# A helical minibinder on the surface of a coil containing protein

The surface covered by the binder was assembled from three segments of the target, a coil containing protein: a helix near the N terminus, a region of strands and loop, and a loop running into another helix. It combined aromatic and aliphatic side chains with polar groups and exposed backbone. Every structure described here, and every rise, fall or lack of change in binding, was estimated by computation and not measured.

Target sequence: MSNPSINPINHYQNQVKKVHEMVESVGFTLDEICTNEWENTYQILDGEEVIFSTKAITITSARPQIRAFVEGYKYRDKEAWKI

Starting minibinder, 94 residues: GPEEEERARELLLGTISEVVEKLEKEAREEYAKYGKVSEEVGERLIKESERRFAELVEKRAKERGVRISAESLRKHANMLLGTLELTIEDINAQ

Predicted complex (target, then binder):
Amino acid sequence: MSNPSINPINHYQNQVKKVHEMVESVGFTLDEICTNEWENTYQILDGEEVIFSTKAITITSARPQIRAFVEGYKYRDKEAWKI
Amino acid sequence: GPEEEERARELLLGTISEVVEKLEKEAREEYAKYGKVSEEVGERLIKESERRFAELVEKRAKERGVRISAESLRKHANMLLGTLELTIEDINAQ
């Protein structure tokens, strides 16, 4: 009997939730906007202001750019406190 | 109505799970054989899975008498693709 797969939809949804939580951990929100049949726009907002935007087919393919933005923000925030 | 929407959701999610499980098995077999799922093989498996999903949804929707909106179908097709990508990514990260 092969190892049964973990519920892949739940796993995917947990990863989506983790991406949202990553953005929220620095005080922002993540929005997904359906751009067209094949593409979404992922926006990071500070309140109502869009401060980052990227296009990808899925949140899985957008994740590296979202992570890079959040990590870059964290780095700059740390540098501000060194004064 | 709400009951029909729930039946549509159950059909779509169940079909996603089935299609993803088949791709996972194929991708794990590829990994076991070659130590990776190459980009070319991964793309082929994903496209085959998307075709299978569309065929099964059409068949099952007709069999069960369930209408599925274009919006709902797009949402779940996108969920399928994101799940398939994550599945292959996780296998290759071993």

Helix 3 of the binder supplied most of the starting interface. Its Arg74 reached the target's Cys34, Glu37 and Asn40, while Asn78, Leu81, Gly82 and Glu85 followed the target from Ile57 to Thr60. Binder Met79, Thr83 and Leu86 gathered around target Tyr12, and binder Glu89 and Asp90 paired with target Arg63 and His11, respectively. From helix 1, Ile16 and Val20 lay against target Ile9 and Pro8.

Mutations always refer to the binder. Each design was made from, and compared with, the parent, meaning the best sequence up to that point.

## Helix 3 over the target's Thr58 and Thr60

E85P caused a large predicted loss of binding. In the parent, binder Glu85 hydrogen-bonded to target Thr58 and rested against Thr60, whereas the mutant could not be placed on the target with confidence. Proline cannot make that side-chain bond, and it lacks the amide hydrogen needed within a helix. It probably both removed a contact and distorted the main binding helix.

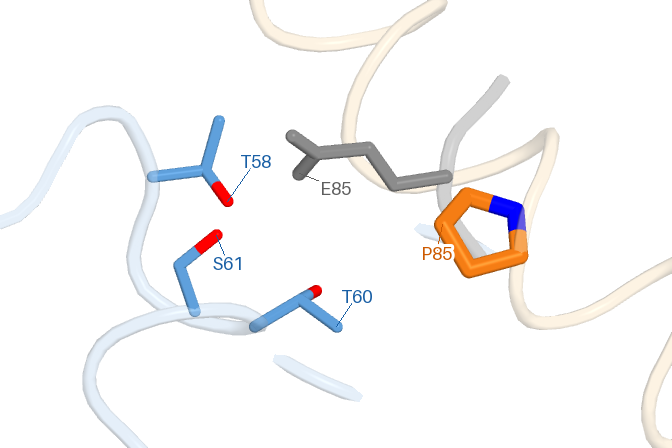
E85P beside target Thr58, Thr60 and Ser61, with the old side chain in gray, the new one in orange and target residues in blue. Dashes in these pictures mark polar contacts in a single prediction; the discussion ignores those that don't recur across predictions.

With G82L, the design scored far below the parent. Binder Gly82 had approached the target closely enough for its backbone to hydrogen-bond to Thr60, and with leucine no reliable complex was obtained. Glycine has no side chain to accommodate, so the likely explanation was that leucine needed space already occupied by the target. The starting sequence remained the parent.

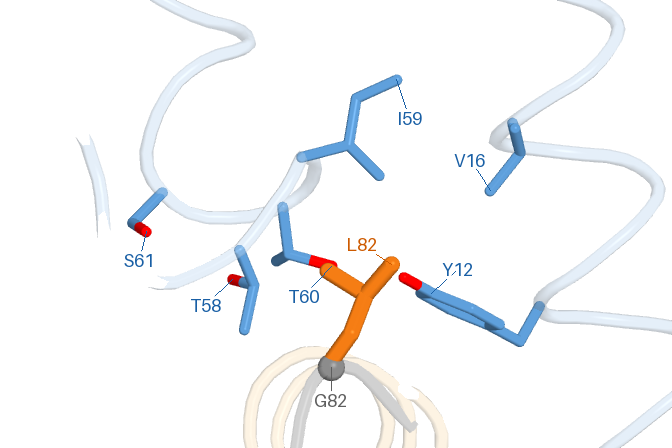
G82L laid onto the parent's pose, among target Tyr12, Val16, Thr58, Ile59, Thr60 and Ser61.

## The flanks at the target's Pro8 and Glu37

Predicted binding was improved by T87Q. Binder Thr87, in helix 3, had made no persistent contact with the target, and the longer glutamine just reached target Pro8. So light a touch hardly explained the result. Glutamine also suits a helix better than the β-branched threonine does, which may have helped. This design became the parent.

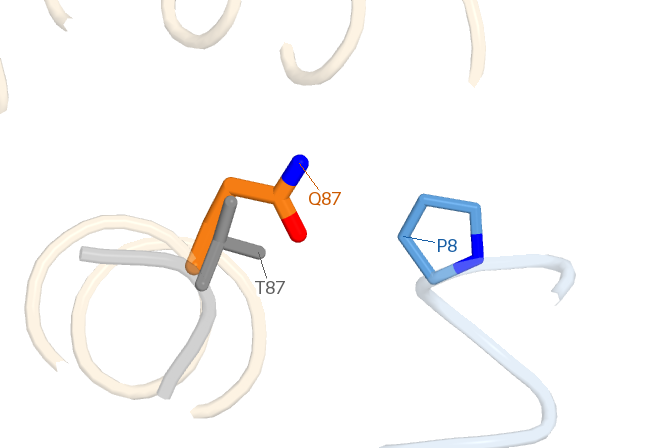
T87Q next to target Pro8.

E50H and L86I were introduced together, and their predicted effect was positive. Binder Glu50, in helix 2, had not engaged the target, but His50 hydrogen-bonded to target Glu37 and lay against both Glu37 and Trp38. Histidine plausibly suited this spot because it replaced a negative charge near an acidic residue with a ring able to donate a hydrogen bond. In helix 3, Ile86 kept leucine's contacts with target His11 and Gln15 but exchanged Tyr12 for Thr60.

Elsewhere in the binder, Ala77 settled against target Glu37, Asn78 bonded to the backbone of that residue, and Gln87 sat more firmly on Pro8, although Gly82 lost its bond to Thr60. This comparison could not apportion the predicted gain between the mutations, and both were carried forward.

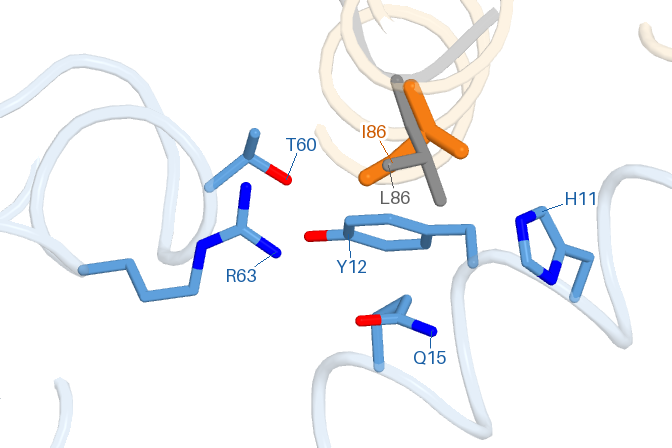
L86I among target His11, Tyr12, Gln15, Thr60 and Arg63.

## From the target's Trp38 across to Arg63

The design carrying K47R and E89M was expected to be a weaker binder than the parent. In helix 2, Arg47 leaned on target Trp38, which Lys47 had only grazed. In helix 3, however, Glu89 had formed a salt bridge with target Arg63, and the uncharged methionine merely brushed Thr60. Binder Leu81 picked up target Ile57, but Ala77 left Glu37 and Asn78 lost its bonds to the backbone of Glu37 and Ile57. Removing the acid near Arg63 was a plausible cause, though it was not tested alone. Neither mutation was kept.

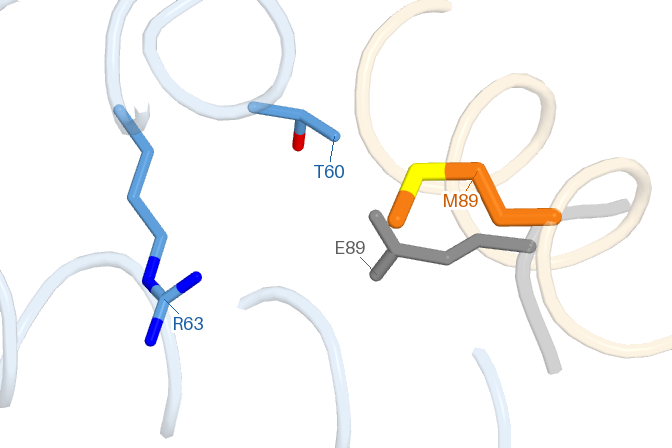
E89M near target Thr60 and Arg63.

L81F reduced predicted binding. In this parent, binder Leu81 rested on target Trp38, and phenylalanine extended that contact to Ile57 and Thr58, while binder Glu85 gained a hydrogen bond to Ser61. At the same time, binder His50 and Ala77 both lost hold of target Glu37. The larger, rigid ring apparently made its own contacts at the expense of its neighbours' fit, and leucine was retained.

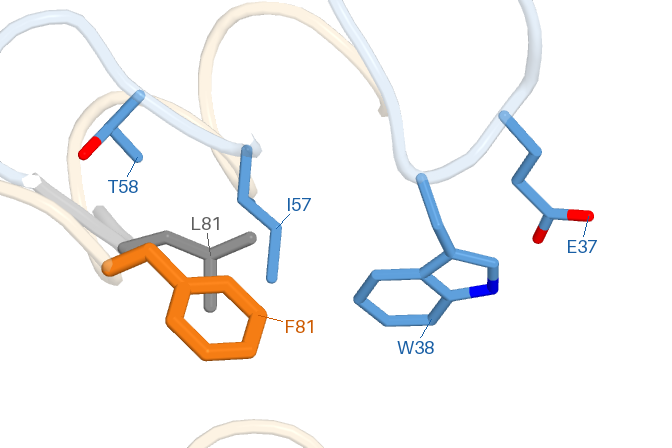
L81F amid target Glu37, Trp38, Ile57 and Thr58.

For G82Y, the predicted effect was strongly negative. Binder Gly82 had only skimmed target Tyr12, Thr58 and Thr60 in the parent, and tyrosine left the complex without a dependable structure. As with leucine, a bulky side chain probably prevented helix 3 from lying close to the target. The sparse contacts of this glycine evidently did not signify room to spare.

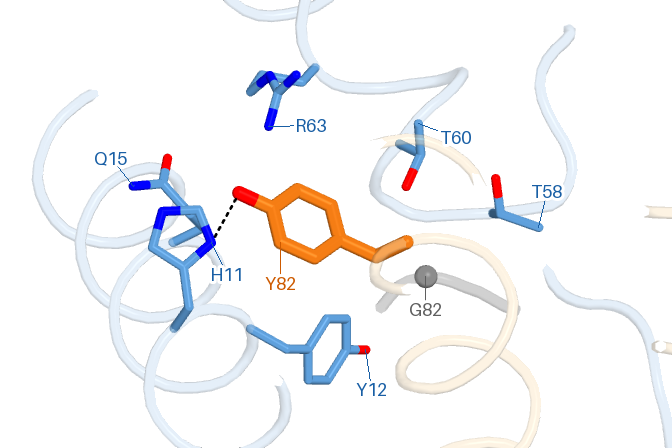
G82Y with target His11, Tyr12, Gln15, Thr58, Thr60 and Arg63.

The combination of L81G and I86L scored below the parent. Binder Gly81 gave up leucine's contact with target Trp38 and scarcely reached Thr58, whereas Leu86 added Tyr12 to the contacts that isoleucine had made. The network around target Glu37 also shifted: binder His50 bonded to its backbone instead of its side chain, and Ala77 and Asn78 let go of it. New hydrogen bonds from binder Asn78 to target Asn40 and from Gly82 to Thr60 did not compensate. Glycine at 81 may have left a cavity and loosened the helix, but the mutations were not separated here, and the parent stood.

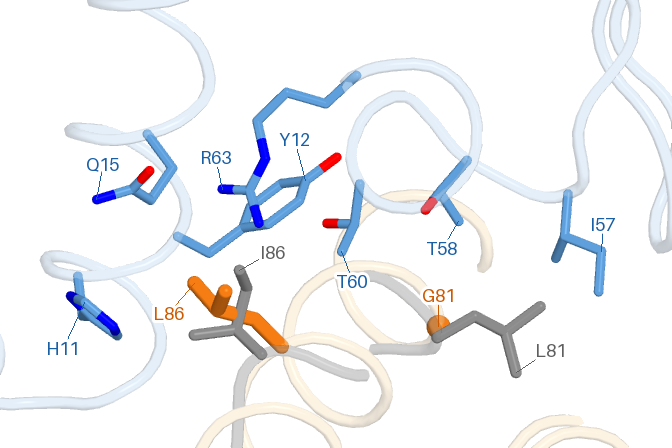
I86L and L81G with target His11, Tyr12, Gln15, Ile57, Thr58, Thr60 and Arg63.

Predicted binding was sharply reduced when T83N was paired with E89Q. Binder Thr83 had nestled against target Pro8 and Tyr12, and Glu89 had made the salt bridge with Arg63. No trustworthy arrangement emerged for the double mutant. Asparagine lacks the methyl group with which threonine can meet such rings, and glutamine retains the shape of glutamate without its charge. Either mutation, or both, could have been responsible, and both were discarded.

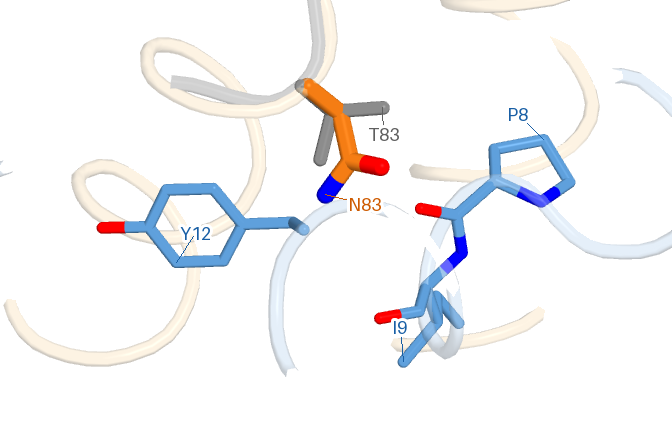
T83N beside target Pro8, Ile9 and Tyr12.

E43M together with I46L gave a predicted gain. Neither original helix 2 residue had been in sustained contact with the target. Binder Leu46 now lay against target Trp38, and Met43 lightly touched Trp38 and Ile57. In helix 3, Leu81 added target Ile57, Gly82 recovered its bond to Thr60 and Glu85 bonded to the backbone of Ser61, while Gln87 eased off Pro8. Better nonpolar cover for the tryptophan was a reasonable explanation, although neither mutation could be credited alone. Both entered the parent.

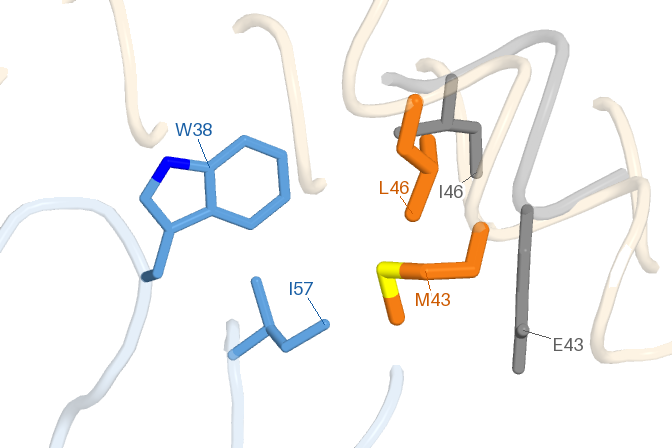
I46L and E43M around target Trp38 and Ile57.

E89D left predicted binding essentially unchanged. The shorter aspartate lost the salt bridge that binder Glu89 had made with target Arg63, and touched Arg63 and Thr60 only faintly. The bridge itself therefore appeared dispensable. Because the designs with uncharged methionine or glutamine here had fared worse, a negative charge near the arginine may have been what mattered, but each of those had carried another mutation. Glu89 stayed in the parent.

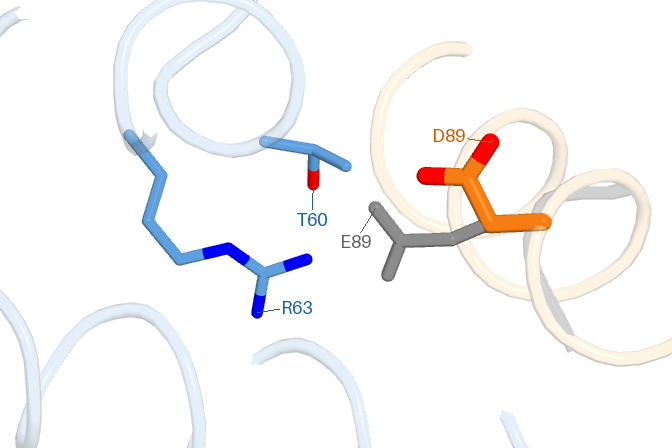
E89D near target Thr60 and Arg63.

On its own, I86L scored above the parent. Binder Ile86 had by now been contacting target Tyr12, Gln15 and Thr60, and leucine held these while also reaching His11. With its branch farther from the backbone, leucine probably fitted this site better, and it is also more favorable in a helix. Although the background had changed, the result suggested that L81G had caused the earlier predicted loss with I86L, and that E50H had driven the predicted gain with L86I. The design with Leu86 restored became the parent.

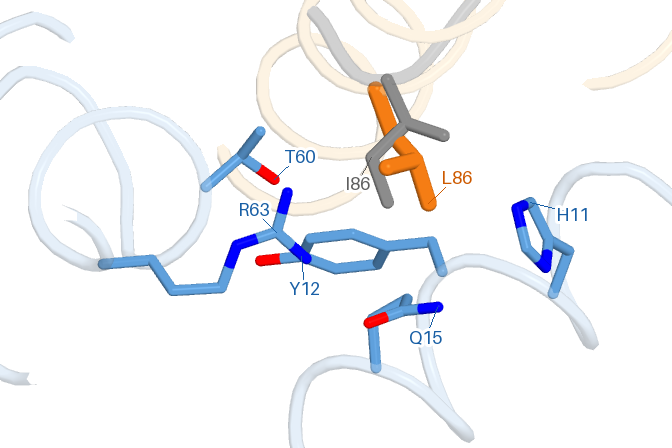
I86L among target His11, Tyr12, Gln15, Thr60 and Arg63.

## The Trp38 side of the site and binder helices 1 and 2

The predicted effect of K47R alone was neutral. Binder Lys47 already lay against target Trp38 in this parent, and arginine did the same, with binder Met43 also moving closer to the ring. Both residues offer a long, positively charged side chain that can rest on an aromatic face, which may explain their equivalence. This pointed to E89M as the likelier cause of the earlier predicted loss in their shared design. Lysine was retained.

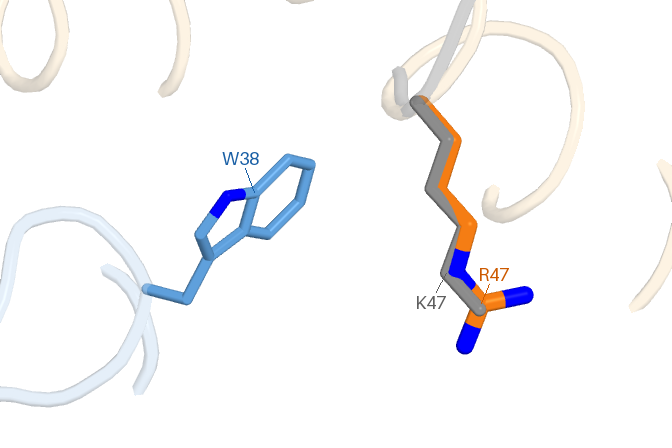
K47R against target Trp38.

E40A produced neither a predicted gain nor a loss. Position 40, in helix 2 of the binder, made no lasting contact with the target as glutamate or as alanine. Unlike the glutamates replaced at 43 and 50, this one gave way to a residue that still did not reach the surface. The mutation was not adopted.

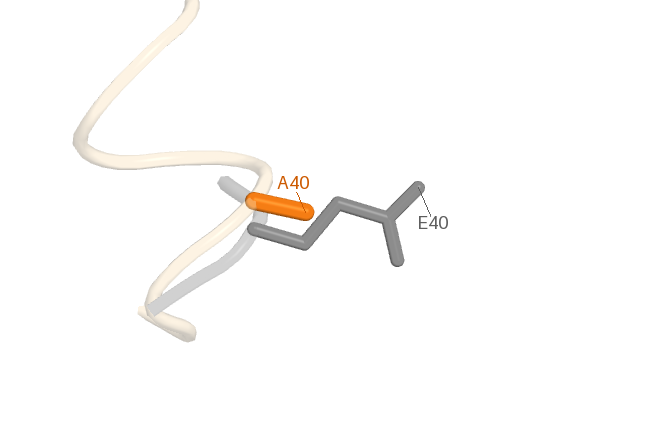
E40A, with no target residue close enough to be drawn.

A design with K25E and E29R scored about level with the parent. The mutations reversed the charges at these helix 1 positions in opposite directions, preserving the net charge. Both positions stayed clear of the target before and after, consistent with the lack of effect, and the parent was kept.

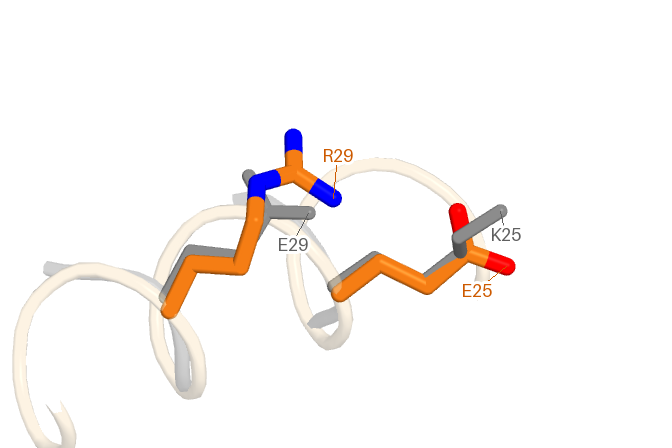
K25E and E29R, with no target residue near enough to be shown.

Predicted binding was also unchanged by K33R combined with K47R. Binder position 33, in helix 1, did not engage the target with either side chain, and Arg47 simply took over lysine's place on target Trp38. Both exchanges conserved charge, and neither was carried forward.

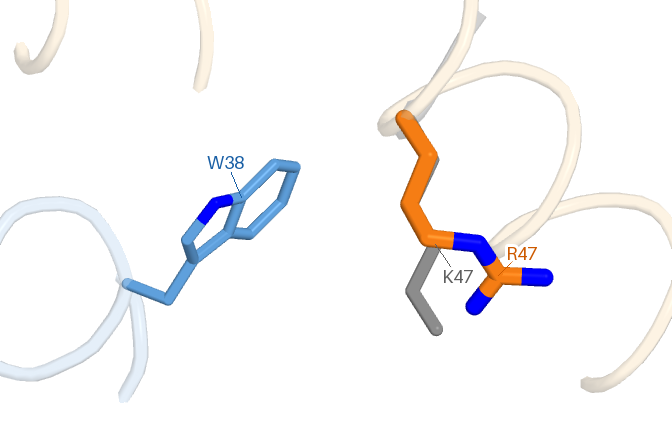
K47R beside target Trp38 in the design that also carried K33R.

With E21A and K47R, the design was expected to bind about as well as the parent. Neither glutamate nor alanine at position 21 of helix 1 held a contact with the target. Binder Arg47 again lay on target Trp38, and Met43 again drew closer to it, without a predicted benefit. The parent was unchanged.

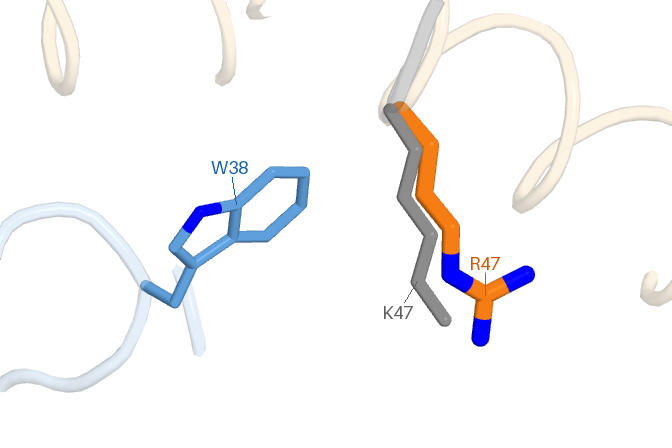
K47R beside target Trp38 in the design that also carried E21A.

## The interface as a whole

The best design overall carried E43M, I46L, E50H and T87Q, with position 86 back at its original leucine. It scored far above the starting sequence, and its interface was modelled with confidence.

Final sequence: GPEEEERARELLLGTISEVVEKLEKEAREEYAKYGKVSEEVGMRLLKESHRRFAELVEKRAKERGVRISAESLRKHANMLLGTLELQIEDINAQ

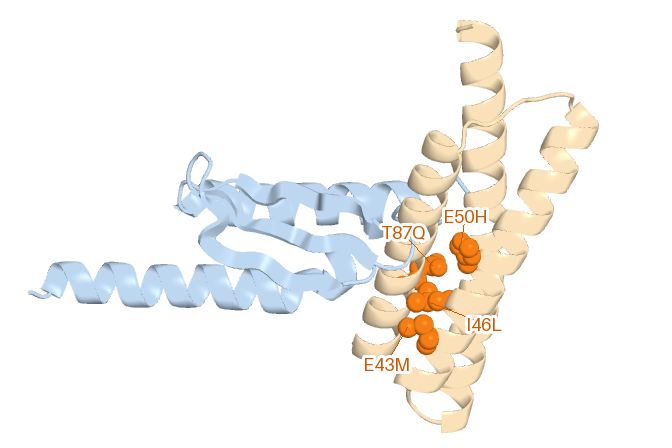
The final complex, with the target in pale blue, the binder in pale orange and the side chains that differ from the start as orange spheres.

The predictions favored a closely seated, unbroken helix 3, with glycine at binder position 82 against target Thr60 and Glu85 bonding to Thr58 and Ser61. Leucine was preferred at 81, on target Trp38 and Ile57, and at 86, among His11, Tyr12, Gln15 and Thr60. Glutamine was preferred to threonine at 87, despite little contact. Either acidic residue served at 89, near target Arg63. Binder Thr83 on Pro8 and Tyr12 appeared worth keeping, though it was never changed alone. Binder Ile16, Val20, Arg74, Ala77, Asn78, Met79 and Asp90 also contacted the target but were not varied.

On helix 2, the predictions favored extending the interface around target Glu37 and Trp38, with a hydrogen-bonding histidine at 50, the nonpolar pair Met43 and Leu46, and lysine or arginine at 47. The mutations tried at 21, 25, 29, 33 and 40 made no appreciable difference. The predictions argued against bulk at 82, proline at 85 and phenylalanine at 81, and, less directly, against removing the side chain at 81 or the negative charge at 89.